User: The target is a HicA-family toxin from a type II toxin-antitoxin system of Cyanophyceae. The site is a largely helical surface with adjoining strands and loops, and the binder is an antibody Fv.

Target: MPKKIRELKQMLRKAGFIQKPGKGSHTNWTHFLYSGRVTVSGKDKTDAKPYQEKEVIKAIQEVSRKQENEEN

Starting design: VH: QVQLVQSGAEVKKPGSSVKVSCKASGGSFSDSYFSWVRQAPGQGLEYLGEVDVNDGYTNYNKKFKGRVTITADKSTSTAYMELSSLRSEDTAVYYCARGTRSRRSSSLALAYWGQGTMVTVSS VL: DVVMTQSPLSLPVTLGQPASISCRSSQSSPLFKLLNSLNWFQQRPGQSPRRLIYKISNRASGVPDRFSGSGSGTDFTLKISRVEAEDVGVYYCMQDGIDTITFGQGTKLEIK

Modelled complex:
Amino acid sequence: MPKKIRELKQMLRKAGFIQKPGKGSHTNWTHFLYSGRVTVSGKDKTDAKPYQEKEVIKAIQEVSRKQENEEN
Amino acid sequence: QVQLVQSGAEVKKPGSSVKVSCKASGGSFSDSYFSWVRQAPGQGLEYLGEVDVNDGYTNYNKKFKGRVTITADKSTSTAYMELSSLRSEDTAVYYCARGTRSRRSSSLALAYWGQGTMVTVSS
Amino acid sequence: DVVMTQSPLSLPVTLGQPASISCRSSQSSPLFKLLNSLNWFQQRPGQSPRRLIYKISNRASGVPDRFSGSGSGTDFTLKISRVEAEDVGVYYCMQDGIDTITFGQGTKLEIK
Repeated sequence: MPKKIRELKQMLRKAGFIQKPGKGSHTNWTHFLYSGRVTVSGKDKTDAKPYQEKEVIKAIQEVSRKQENEEN
Repeated sequence: QVQLVQSGAEVKKPGSSVKVSCKASGGSFSDSYFSWVRQAPGQGLEYLGEVDVNDGYTNYNKKFKGRVTITADKSTSTAYMELSSLRSEDTAVYYCARGTRSRRSSSLALAYWGQGTMVTVSS
Repeated sequence: DVVMTQSPLSLPVTLGQPASISCRSSQSSPLFKLLNSLNWFQQRPGQSPRRLIYKISNRASGVPDRFSGSGSGTDFTLKISRVEAEDVGVYYCMQDGIDTITFGQGTKLEIK
């Protein structure tokens, strides 16, 4: 059950990432607690590739972990 | 300090439209979400949709498909919700609520609430 | 579509006694687990809702420590260790999902 590119962007958005425009169909997503950025390529209605899902999930997990540390 | 001040009460006839404003102060407007939630008399909370001011993304509750439009104006720091084709069952208090993005918390929808705007739909 | 079910819907409590409100989601998704997006709101009579708890167990700024949230999977709980008169109102759980926000039906807390 691949997610759509739109859904990956929504996951990032709900985790607090801010979208910055990129080249072509690329978007760049940043968060204060995330070193670097997450680049999501492809049109909203197309299926995401497995590596895109993994990258998004890893980024959200890193931010969530860092937020727990700052909350404590 | 974050504040949300909504426009005043409205009385509308069935079939018309209403547009409620939500003036925001404090924080970064362009980094915010604005969500709209309504509450019919004696009932619970019902989500209408949201706009992400950063990139203009909107999401709408399917129940209201085609009748709700949510926008934001960066120059006035104001979010708007327009509901068309009004019916008597649309009588409710309409709330705007602001989500935040910060180092200390994720994107938390509905962190700050406006005072509500009563919309009465009657003939 | 996720349904959030609260129990009880009406909760009369004696002042100074504990109170507990249950919230169950109809399903758990990978995104929900990832974001811990379960929230609790309080609406006092005649007022706008205010956020009490975010991410299952974190108190919002200014919320007294007698309020606590817990849970996992599909089962979540809001507890008030000692109910005070100012706690009268309706309490809502809420899940922030990808495509929509879903509220529970509300639990009306009153002093008996």

How should I read the results?

Reply: Every structure and binding outcome here is computed, not measured. Numbering runs sequentially along each chain, not by an antibody scheme. Binder residues are marked heavy or light, and each round edits the incumbent, the best design so far.

User: What do light N58H and D96Y do?

Reply: Together they are expected to enhance affinity, and both carry forward. Light Asn58 only grazes target Glu71, whereas histidine hydrogen-bonds to target Glu68 and Glu71. Light Tyr96 gives up aspartate's salt bridge to target Lys14 but still rests against it. The new hydrogen bonds may help, though neither edit is tested alone here.

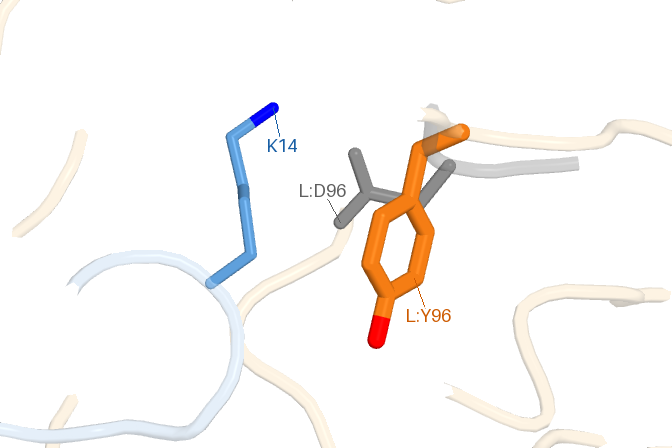
Light D96Y beside target Lys14, with the old side chain gray, the new one orange and the target blue. In every panel, a dashed line is a polar contact in that particular model; only those that persist from model to model count as bonds in the text.

User: What about heavy Y57F with R101D?

Reply: The pair is expected to hurt, so the incumbent stays. Heavy Phe57 keeps its packing but lacks the hydroxyl that bonds to target Gln10. Heavy Arg101 lies against target Gly16 and Ile18 and hydrogen-bonds to the Phe17 backbone, while the shorter aspartate holds no steady contact. Either loss could matter.

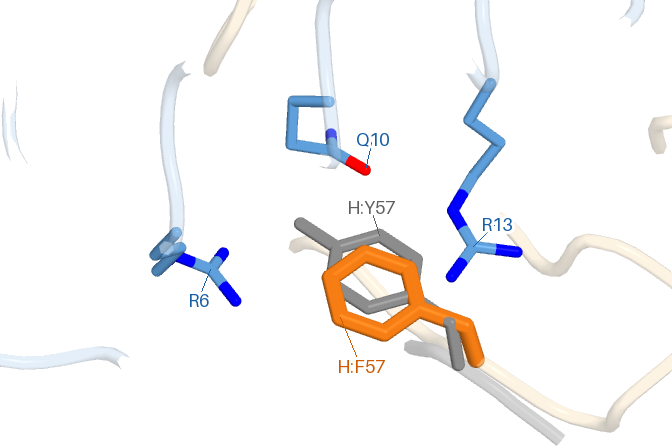
Heavy Y57F with target Arg6, Gln10 and Arg13.

User: And light G97D?

Reply: It is expected to help and joins the incumbent. Glycine's backbone hydrogen-bonds to target Lys14, which aspartate merely brushes. Elsewhere, heavy Tyr33 loses its packing against target Arg13, and heavy Arg101 no longer sits near that like charge. Reduced repulsion might contribute, but the local contacts don't explain the gain.

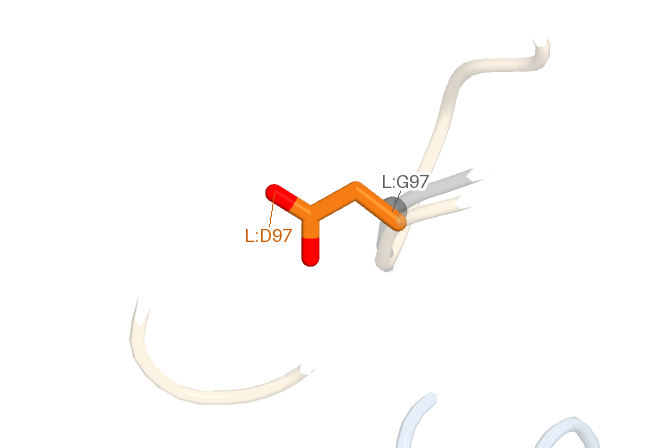
Light G97D, with no target residue near enough to draw.

User: How does heavy R103V fare?

Reply: It is expected to reduce affinity and is dropped. Both side chains at this CDR-H3 position touch target Phe32, and heavy Arg104 even gains a salt bridge to target Glu70. The contacts leave the decline unexplained.

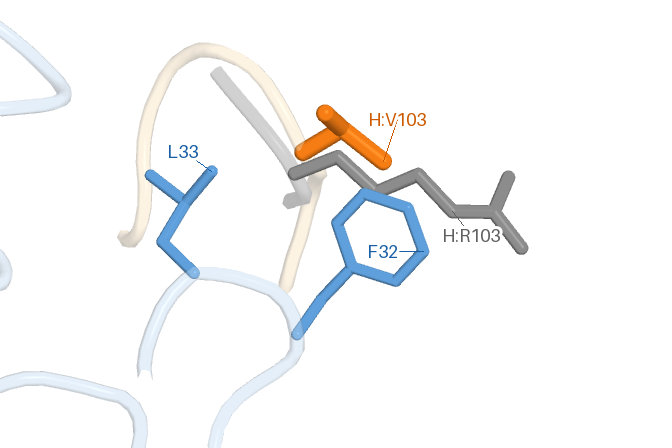
Heavy R103V near target Phe32 and Leu33.

User: What happens with heavy D55W and light K55S?

Reply: They are expected to hurt badly, and neither is kept. Heavy Asp55 salt-bridges target Arg13 and hydrogen-bonds to Gln19; tryptophan instead contacts target Arg6, Lys9, Gln10 and Asp44. Light Ser55 loses lysine's hydrogen bond to target Gln67 and salt bridge to Glu71. The new packing apparently cannot replace these matched charges.

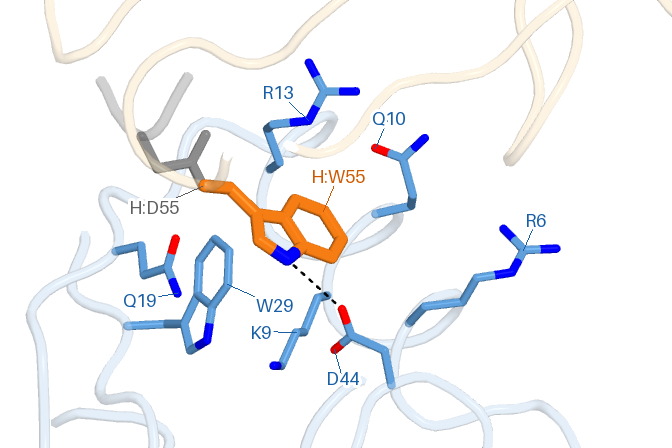
Heavy D55W among target Arg6, Lys9, Gln10, Arg13, Gln19 and Asp44.

User: Suppose heavy V53P accompanies R103V?

Reply: This combination is expected to reduce affinity, leaving the incumbent in place. Heavy position 53 has no stable target contact either way, and heavy Val103 still meets target Phe32. Contacts shift elsewhere, but since R103V hurts alone, proline need not be responsible.

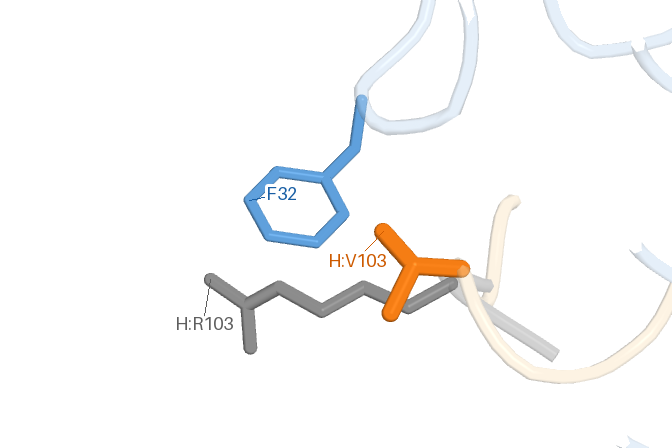
Heavy R103V beside target Phe32.

User: What of light L34M and I98N?

Reply: They are expected to reduce affinity sharply and are discarded. Light Leu34 in CDR-L1 nestles against target Ile57, Ile60 and Gln61, contacts that methionine loses. Light Ile98 in CDR-L3 covers target Glu7, Gln10 and Met11, while polar asparagine only skims that helix. Lost nonpolar packing at either position is a plausible cause.

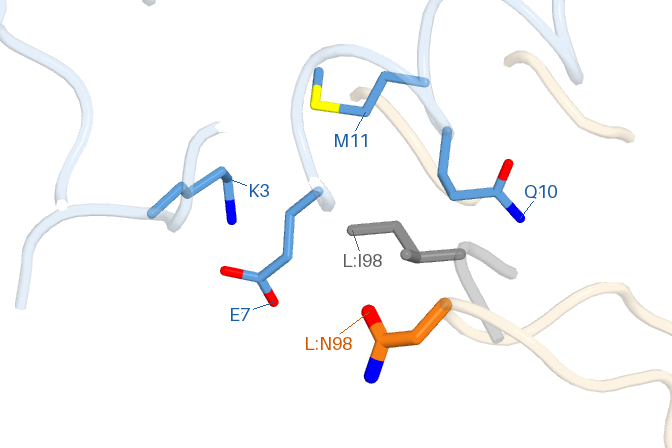
Light I98N with target Lys3, Glu7, Gln10 and Met11.

User: And light L31D with K55I?

Reply: These are expected to hurt, so the incumbent stands. Light position 31 trades packing against target Met11 and Lys14 for a salt bridge to Lys3. Light Ile55 touches target Gln67 but cannot supply lysine's hydrogen bond or its bridge to Glu71. Each edit may put the less suitable chemistry against its patch.

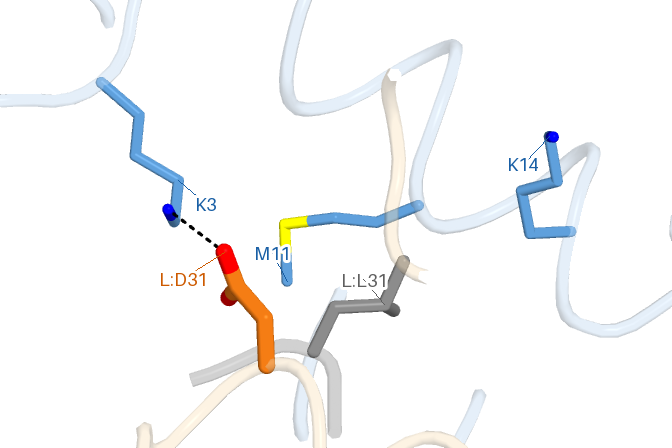
Light D31 in the L31D edit, near target Lys3, Met11 and Lys14.

User: What comes of heavy S28T, D31N and Y33I?

Reply: These CDR-H1 edits are expected to enhance affinity, and all carry forward. Heavy Ile33 packs against target Arg13, where the incumbent's tyrosine has no steady contact. Heavy position 28 stays off the target, and position 31 still just grazes target Ile18. The new packing is suggestive, but no variant isolates it.

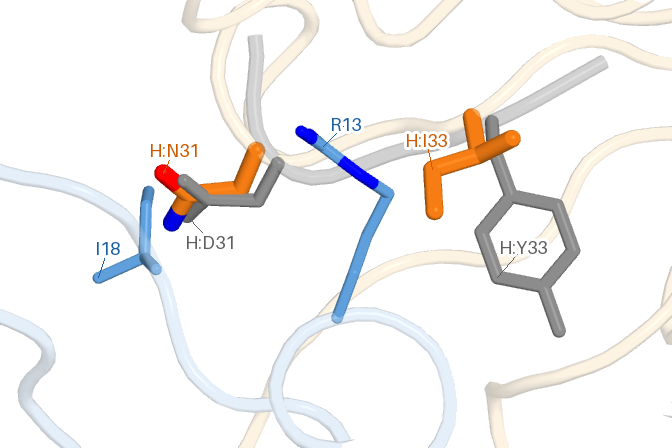
Heavy Y33I and D31N with target Arg13 and Ile18.

User: How about heavy D52T with light L31M and D97Y?

Reply: The set is expected to hurt greatly and is rejected. Heavy Thr52 still touches target Arg13 but loses aspartate's salt bridge. Light Met31 adds target Ile57 to its Met11 contact, and light Tyr97 loses a faint touch on target Lys14. Heavy Arg101 also loses its bond to the target's Phe17 backbone. The missing polar contacts may outweigh the added packing.

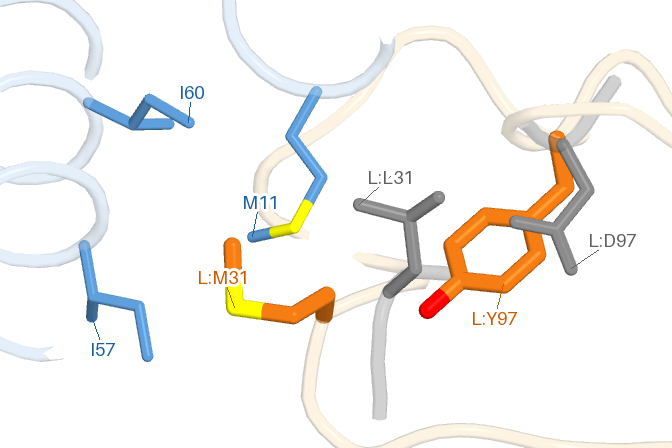
Light L31M and D97Y with target Met11, Ile57 and Ile60.

User: What does light L31I do alone?

Reply: Predicted affinity is about the same, so leucine stays. Both isomers lie against target Met11, suggesting that either nonpolar shape serves.

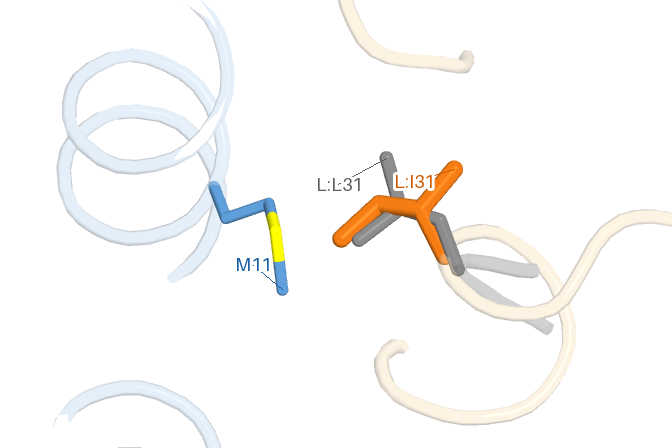
Light L31I beside target Met11.

User: And the reversion light Y96D?

Reply: It is expected to make little difference, and tyrosine remains. Both residues pack against target Lys14, and aspartate restores the salt bridge without an evident net benefit.

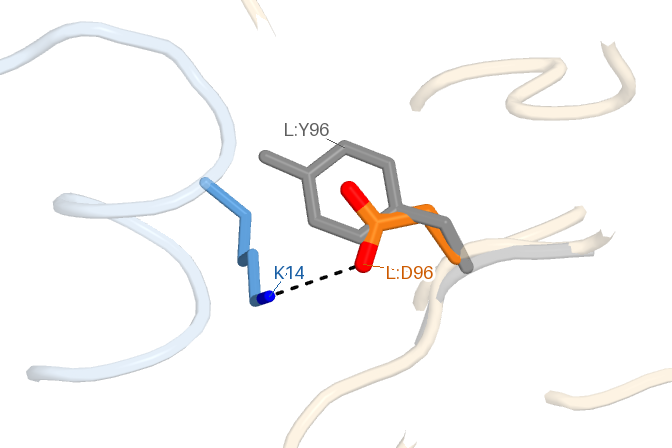
Light Y96D beside target Lys14.

User: What if heavy S102T joins light H58N and Y96D?

Reply: Affinity is expected to hold roughly level, and the incumbent is retained. Heavy position 102 stays peripheral, brushing target His31 and now Phe32. Light Asn58 loses the hydrogen bond to target Glu68, while light Asp96 regains its bridge to target Lys14. The first round's edits thus seem dispensable in this setting.

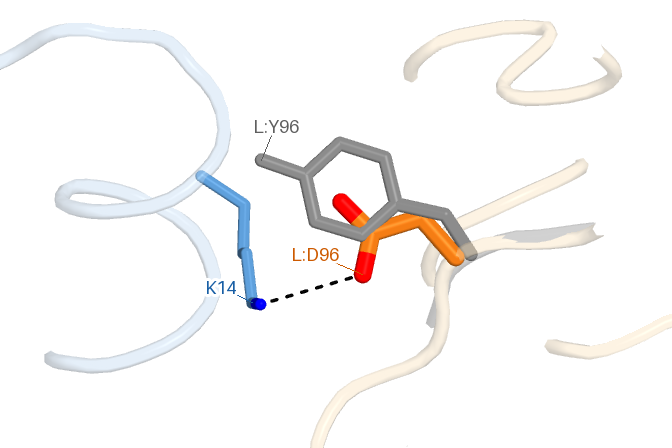
Light Y96D with target Lys14.

User: How does heavy R103M compare?

Reply: It is expected to be about neutral, so arginine stays. Methionine keeps the packing against target Phe32 and Leu33 and the backbone hydrogen bond to Gln67, losing the Glu70 salt bridge. Given valine's poorer showing in earlier rounds, length may matter more than charge here.

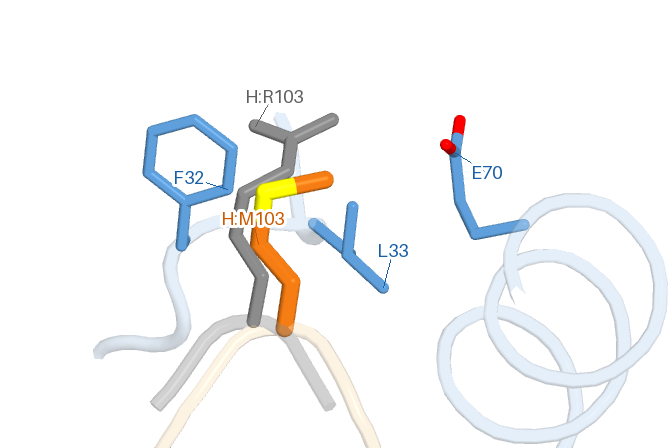
Heavy R103M with target Phe32, Leu33 and Glu70.

User: What about heavy D55R with light L31T and D99K?

Reply: They are expected to reduce affinity severely and are not kept. The variant cannot be placed reliably on the target, so its contacts are unknown. In the incumbent, heavy Asp55 pairs with target Arg13, light Asp99 with target Arg6, and light Leu31 touches target Met11. Reversing both charges plausibly turns attraction into repulsion, though threonine may also contribute.

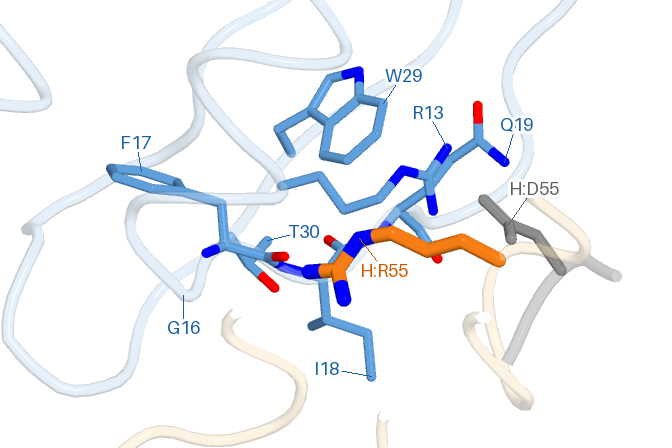
Heavy D55R laid onto the incumbent's pose, near target Arg13, Ile18, Gln19 and Trp29.

User: And heavy R104V with light I98L?

Reply: The two are expected to hurt and are set aside. Heavy Arg104 rests against target Glu71, which valine scarcely reaches. Light Leu98 keeps isoleucine's packing partners and adds a backbone hydrogen bond to target Gln10. Lost reach could explain the result, but the edits are not separated.

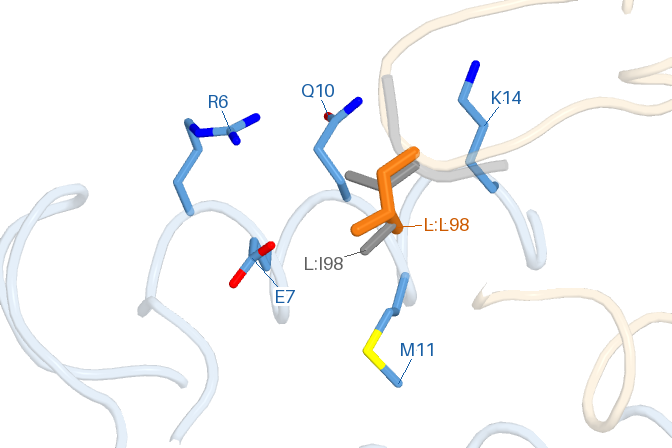
Light I98L with target Glu7, Gln10 and Met11.

User: Which design comes out best overall?

Reply: The incumbent, carrying heavy S28T, D31N and Y33I with light N58H, D96Y and G97D. Together these are expected to enhance affinity greatly over the start, and the interface is predicted with confidence.

Final design: VH: QVQLVQSGAEVKKPGSSVKVSCKASGGTFSNSIFSWVRQAPGQGLEYLGEVDVNDGYTNYNKKFKGRVTITADKSTSTAYMELSSLRSEDTAVYYCARGTRSRRSSSLALAYWGQGTMVTVSS VL: DVVMTQSPLSLPVTLGQPASISCRSSQSSPLFKLLNSLNWFQQRPGQSPRRLIYKISHRASGVPDRFSGSGSGTDFTLKISRVEAEDVGVYYCMQYDIDTITFGQGTKLEIK

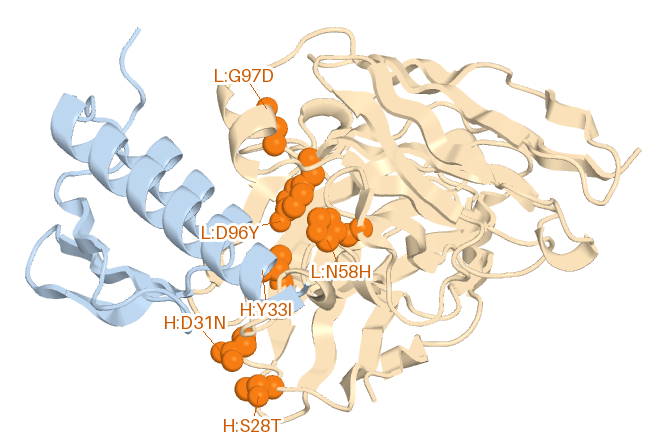
The whole final complex, with the target pale blue, the binder pale orange and side chains that differ from the start as orange spheres.

User: What does this target want from a binder?

Reply: The predictions favor complementary charges alongside nonpolar packing. Acidic heavy Glu50, Asp52 and Asp55 and light Asp99 meet the target's basic Lys14, Arg13 and Arg6, while light Lys55 meets target Glu68 and Glu71. Aliphatic side chains at light 31, 34 and 98 cover the target helices around Met11, Ile57 and Ile60, and heavy Ile33 lies against target Arg13. In CDR-H3, long side chains are favored: arginine at heavy 101 and 104, and arginine or methionine at 103. Light 96 accepts tyrosine or aspartate.

The predictions disfavor removing or reversing the paired charges at heavy 52 and 55 or light 55 and 99, making the aliphatic positions polar, and shortening the CDR-H3 arginines. Most of this comes from combined edits, so the overall pattern is firmer than any single assignment.